User: The target is a DUF2508 domain-containing protein from Kroppenstedtia: MGLRFFSREKDCKSRFEEIRDEMNATRREWERTKEQLDHLTDPDLVDSAIYRLNSLEKRCVFLMKELKAKEAK
The starting nanobody is: QVQLVESGGGLAKPGGSLRLSCVATGTLFEFMSAGWYRQAPGKDRELVAEITDDGSTNYADSVKGRFTISRDDAKNAVYLQMSDLKSEDTAVYYCNIGPKWLFGVRDDELDYWGQGTRVTVSS

Structure prediction before any mutation:
């Protein structure tokens, strides 16, 4: 007899809440990257951080458009 | 569907106060910058006040010290407290939201506007 209970992922999150969670994670990474950028002096690292910020912003736009598309259905 | 519902407009006397409210549904308001614009008859629409998703505010010079913008992310709402009202504040006030943190890049598809609420300040 198994004596161990697995903590199962019982969250049947709505797509709205999944998008919110992804948005929160993306924003945290954006803030982290912005903080790094504020302390960088090497031109190549500055460029790398700027590209990452742009990538994260596009991810946010994508997620918000996905939400908008589902709300319009 | 994204909807912005404005309220709180109406008639005020000079020196009076009004509080505008805008409630957003169908989007992730907590990630949006929000603002109030106004348009008086025969004039262009102008920014009154804006508040970013992190709480930073910006005001038109003509309303500094008289108007206060605030937000309540739990209620999906942005507010404009208008005090010391003047006749030149007479206009239709519009709520606007969108993801402005994105290096100022706007996406027309994610730029939302309310229907407007009229504010009249009569002497």
């Amino acid at each position: 007899m198994g004596l161990r209970f697995f903590s199962r992922e019982k969250d049947c999150k709505s797509r709205f809440e999944e998008i919110r969670d992804e948005m929160n994670a993306t924003r945290r990474e954006w803030e982290r990257t912005k903080e790094q950028l504020d302390h960088l002096t090497d031109p190549d690292l500055v460029d790398s951080a700027i590209y990452r910020l742009n990538s994260l912003e596009k991810r946010c736009v994508f997620l918000m458009k996905e939400l908008k598309a589902k709300e319009a259905k | 569907q994204v909807q912005l519902v404005e309220s709180g407009g109406g008639l005020a006397k000079p020196g009076g106060s009004l509080r505008l409210s805008c409630v957003a549904t169908g989007t992730l308001f907590e990630f949006m910058s929000a603002g109030w614009y106004r348009q008086a008859p025969g004039k262009d629409r102008e920014l009154v006040a804006e508040i970013t998703d992190d709480g930073s505010t910006n005001y038109a010079d003509s309303v500094k010290g008289r108007f206060t913008i605030s937000r309540d992310d739990a209620k999906n709402a942005v507010y404009l407290q208008m005090s010391d009202l003047k006749s030149e504040d007479t206009a239709v006030y519009y709520c606007n939201i969108g993801p402005k943190w994105l290096f100022g890049v706007r996406d027309d598809e994610l730029d939302y506007w309310g229907q407007g609420t009229r504010v009249t300040v009569s002497s």
Where do they meet?

Advisor: On the target's helices, where hydrophobic F16, M23, W30, L53, M64 and L67 lie among charged R20, R27, E57 and K65. Numbering runs sequentially along each chain, without an antibody scheme. All structures and outcomes here are predictions, and experiments might disagree.

User: Is complex formation favoured or disfavoured by L28P, in the binder's CDR1?

Advisor: Strongly disfavoured, by prediction. L28 rests against the target's F16, R20 and L67, whereas the variant cannot be placed reliably. Proline probably shortens the hydrophobic reach and constrains the loop.

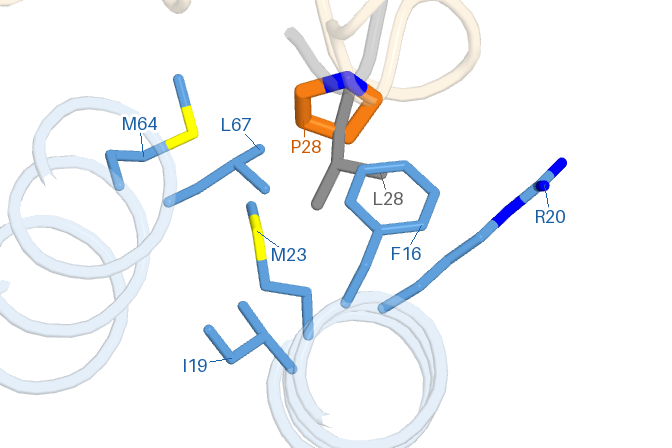
L28P near target F16, R20 and L67, with the old side chain gray, the new one orange and target residues blue. Throughout, dashed lines are the polar contacts of just the one model drawn; the discussion ignores those that don't recur across predictions.

User: Assume F31I were introduced, also in CDR1. Is binding predicted to drop?

Advisor: Yes. F31 lies against the target's M23, N24, R27 and M64, and with isoleucine the binding position becomes uncertain. A branched side chain may substitute poorly for a flat ring.

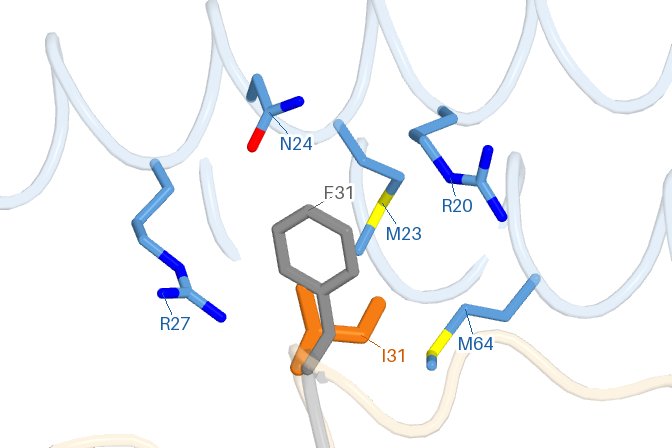
F31I overlaid on the earlier pose, near target M23, N24, R27 and M64.

User: Would L102A, in CDR3, make the binder better?

Advisor: Probably not; it looks unchanged. Leucine contacts the target's E57, while alanine only grazes W30, and binder P99 leaves target M64. This leucine seems to contribute little.

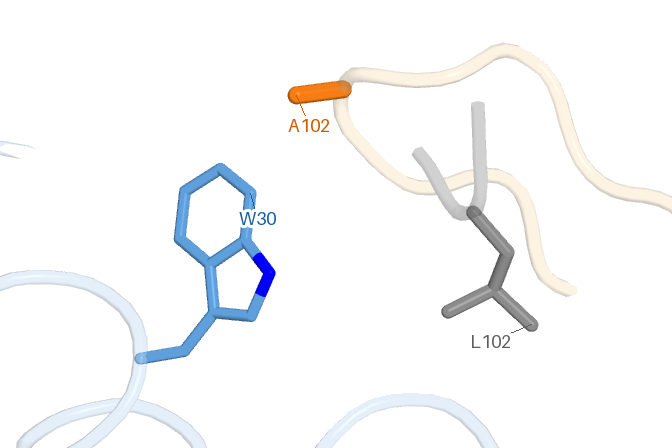
L102A near target W30, with the old binder overlaid on the new pose.

User: Does L28I make this a weaker binder?

Advisor: Yes, it is predicted to be weaker. No dependable arrangement replaces leucine's contacts with target F16, R20 and L67. Isoleucine is equally large but branches nearer the backbone, so shape probably matters.

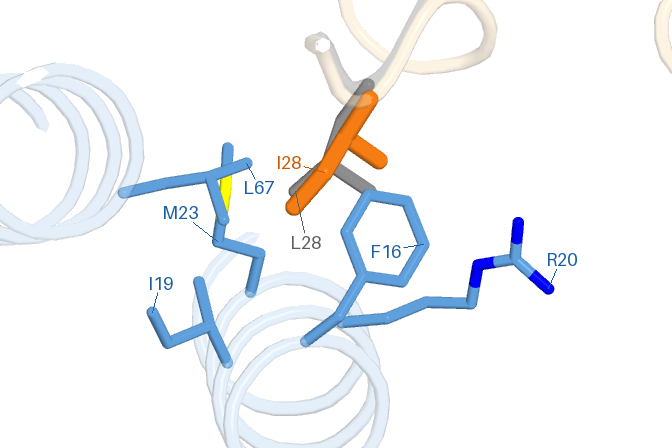
L28I near target F16, R20 and L67.

User: Is complex formation favoured or disfavoured by L102M?

Advisor: Favoured in the model, so this becomes the best design so far. Where leucine leaned on target E57, methionine reaches W30 and K34 and hydrogen-bonds to E57 through the backbone. Binder W101 and F103 also gain contacts. The flexible side chain may help the loop settle.

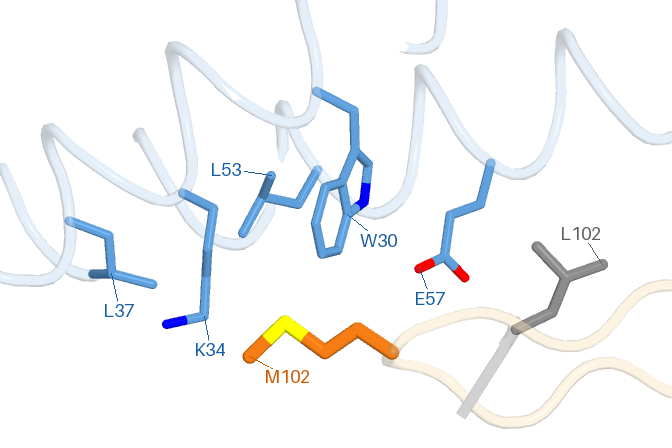
L102M near target W30, K34 and E57, with the old binder overlaid on the new pose.

User: Assume F31W were added to that design. Is binding predicted to drop?

Advisor: Yes. Tryptophan keeps the target's M23 and R27 and trades N24 for C60 and M64, while contacts shift elsewhere too. These changes don't clearly explain the loss, though the larger ring may fit awkwardly.

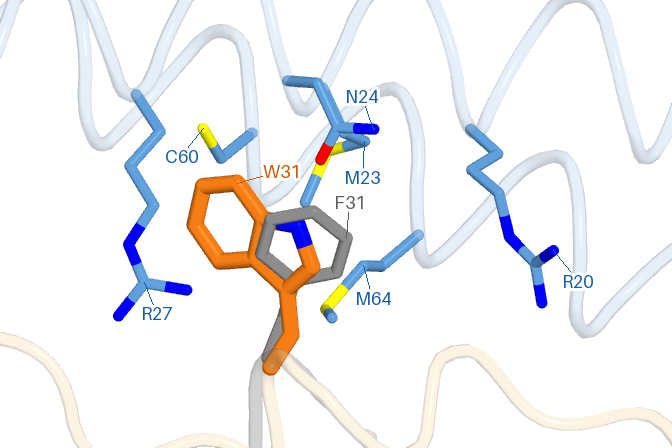
F31W near target M23, R27, C60 and M64.

User: Would F31R make the binder better?

Advisor: Probably not; it looks far worse. Phenylalanine sits against target M23, N24 and R27, but the arginine variant has no trustworthy placement. Positive charge near R20 and R27 is a plausible cause.

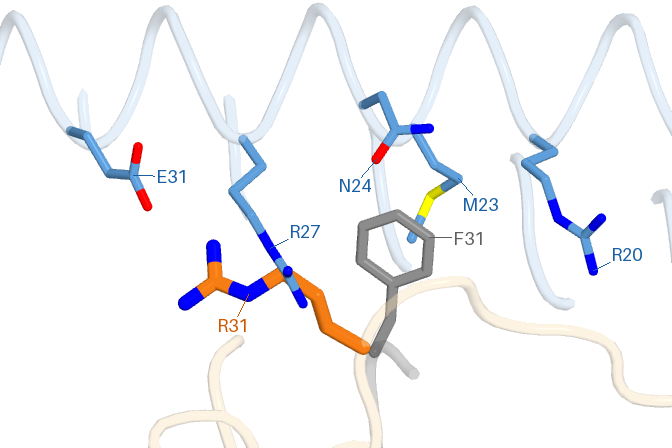
F31R overlaid on the earlier pose, near target R20, M23 and R27.

User: Does G104L, in CDR3, make this a weaker binder?

Advisor: No, a stronger one by prediction, and it joins L102M in the best design so far. Glycine only brushes the target's E57. Leucine covers L53, N54 and E57 and adds a backbone hydrogen bond to E57, probably filling unused surface. Nearby contacts rearrange, with binder W101 gaining target R27 and W30.

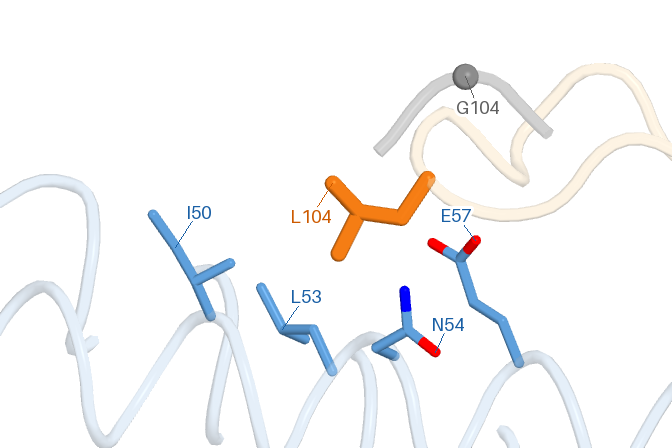
G104L near target L53, N54 and E57, with the old binder overlaid on the new pose.

User: Is complex formation favoured or disfavoured by M102K?

Advisor: The model disfavours it. Methionine now nestles against target E57, C60 and V61, whereas lysine makes no lasting contact, and binder F103 loses its hydrogen bond to E57. Charge seems unwelcome on this partly nonpolar patch, despite the nearby glutamate.

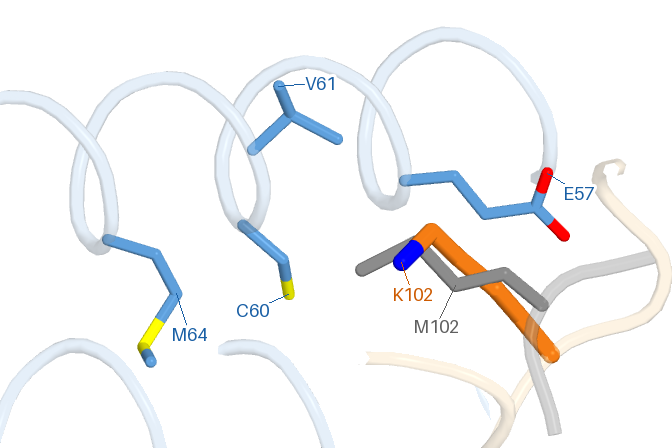
M102K near target E57, C60 and V61.

User: Assume L28K were introduced. Is binding predicted to drop?

Advisor: Yes, sharply. Leucine touches target F16, R20, M23 and L67, and with lysine the complex is poorly defined. A positive charge probably suits neither the hydrophobic residues nor R20.

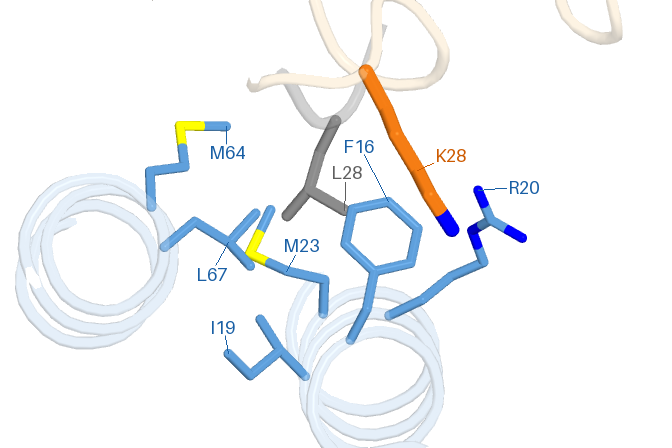
L28K overlaid on the earlier pose, near target F16, R20, M23 and L67.

User: Would E109Q, in CDR3, make the binder better?

Advisor: Probably not; it looks unchanged. Glutamine loses the salt bridge to target K65 but still lies against it and keeps the backbone hydrogen bond to K68. The charge may be dispensable because binder D107 also pairs with K65.

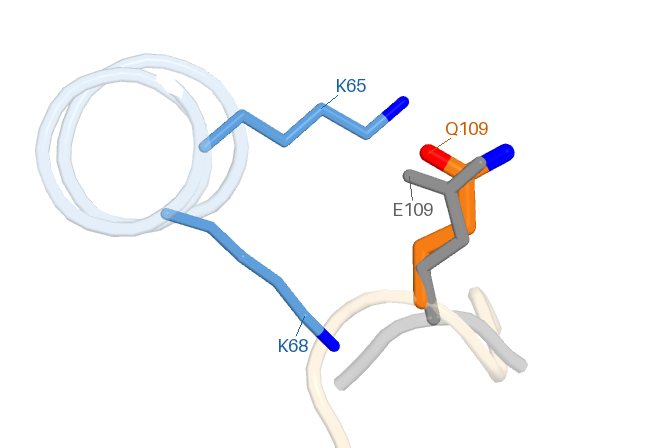
E109Q near target K65 and K68.

User: Does L104I make this a weaker binder?

Advisor: No, predicted binding is about the same. Isoleucine preserves leucine's contacts with target L53, N54 and E57 and adds I50. This patch seems to accept either shape.

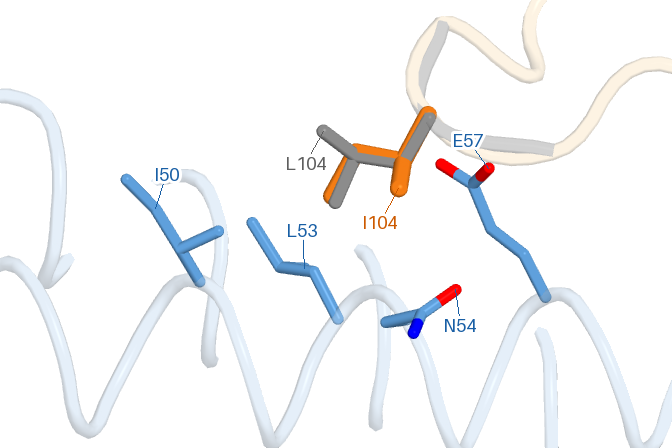
L104I near target I50, L53, N54 and E57.

User: Is complex formation favoured or disfavoured by F103A, in CDR3?

Advisor: Neither, according to the model. The ring's contacts with target W30, K34 and L53 vanish, while the backbone hydrogen bond to E57 remains. The backbone may matter more here than the side chain.

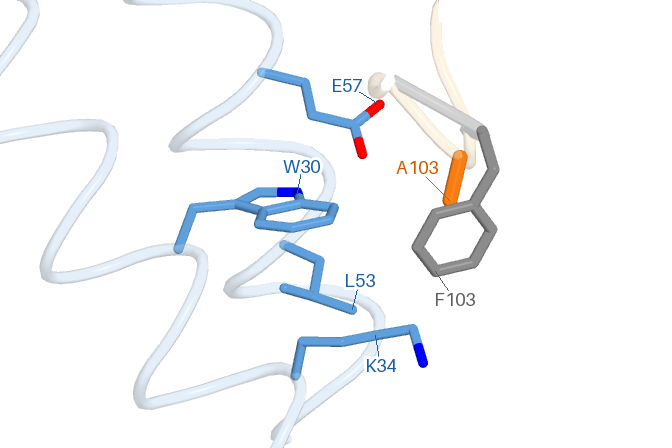
F103A near target W30, K34, L53 and E57.

User: Assume D107E were introduced in CDR3. Is binding predicted to drop?

Advisor: No, it should stay level. Both acids touch target V61 and form a salt bridge with K65. Glutamate also rests against that lysine, whose flexibility probably accommodates either length.

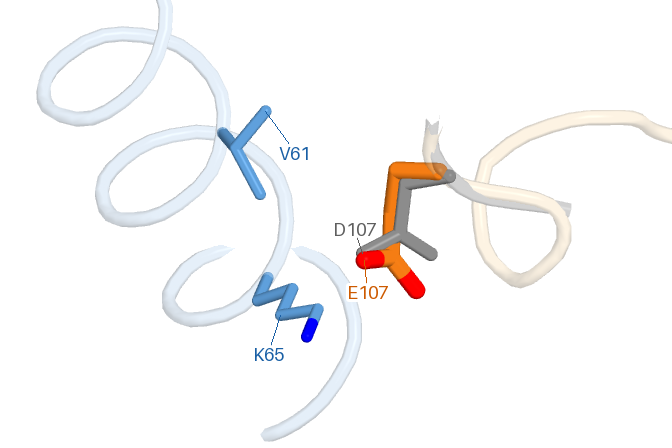
D107E near target V61 and K65.

User: Would D54G, in CDR2, make the binder better?

Advisor: Probably, yes, and it is carried into the best design so far. Neither residue steadily touches the target, so the effect looks indirect. In CDR1, binder T27 gains contact with target F16 and hydrogen bonds to E71, while binder L28 leaves F16, R20 and M23. The contacts don't explain how glycine brings this about.

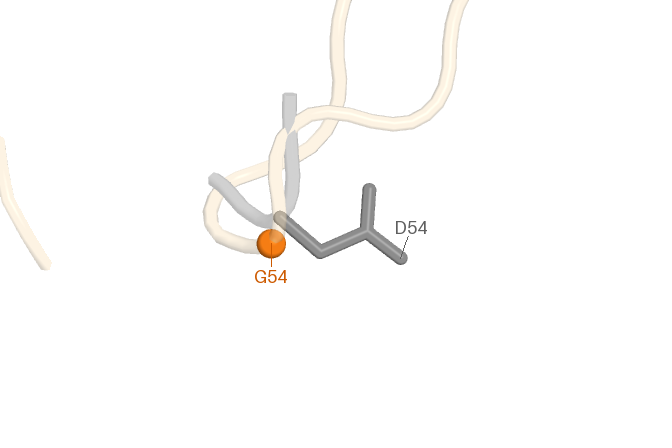
D54G, with no target residue close enough to be drawn.

User: Does P99A, in CDR3, make this a weaker binder?

Advisor: Yes, weaker in the model. Proline touches target M64, while alanine has no stable partner. Binder T27 also loses F16 and E71, and L28 regains its earlier contacts. Since L102A lost the same M64 contact at no apparent cost, proline's role in shaping the loop may matter more.

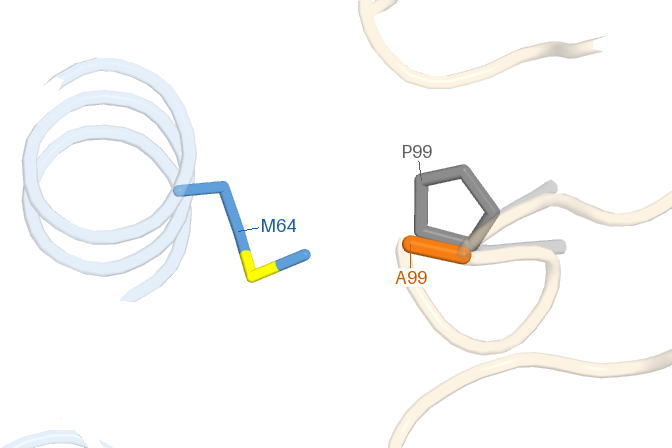
P99A near target M64.

User: Is complex formation favoured or disfavoured by F31Y?

Advisor: Neither; it is predicted to be about the same. Phenylalanine now contacts target M23 and L67. Tyrosine keeps M23 and exchanges L67 for N24, to which it hydrogen-bonds. The similar ring probably preserves the fit.

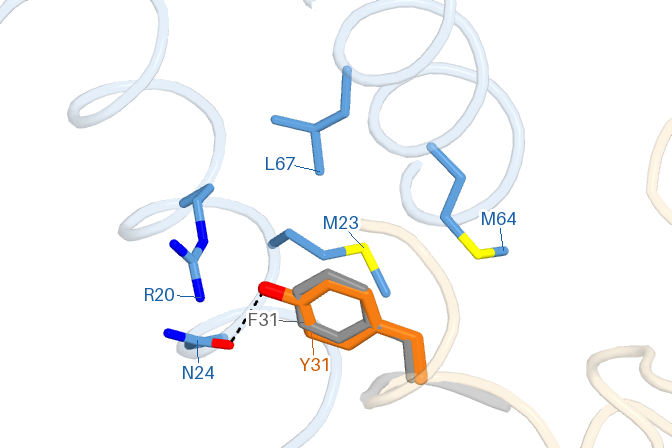
F31Y near target M23, N24 and L67.

User: Which design is best overall?

Advisor: D54G/L102M/G104L, predicted to bind far better than the start, with moderate confidence in the modelled interface.
Its sequence is: QVQLVESGGGLAKPGGSLRLSCVATGTLFEFMSAGWYRQAPGKDRELVAEITDGGSTNYADSVKGRFTISRDDAKNAVYLQMSDLKSEDTAVYYCNIGPKWMFLVRDDELDYWGQGTRVTVSS

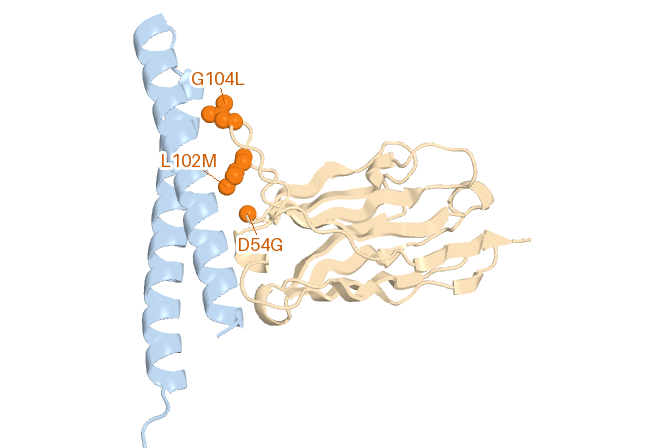
The final complex, with the target pale blue, the binder pale orange and the side chains that differ from the start as orange spheres.

User: What does this target want from a binder?

Advisor: The predictions favour hydrophobic side chains of particular shapes along its helices. In the binder's CDR1, that means leucine at 28, near target M64 and L67, and phenylalanine or tyrosine at 31, against M23. In CDR3 they favour proline at 99, methionine at 102 against target E57, C60 and V61, and leucine or isoleucine at 104 over L53 and N54, with backbone hydrogen bonds to E57. Glycine at 54 appears to help indirectly.

The binder's F103 ring and E109 charge each look dispensable, and either acid serves at 107. Binder W101 lies against target W30, and binder E30 and D53 pair with target R20 and R27, but their importance is untested. The predictions argue against positive charge at 28, 31 or 102, isoleucine at 28 or 31, proline at 28, tryptophan at 31 and alanine at 99.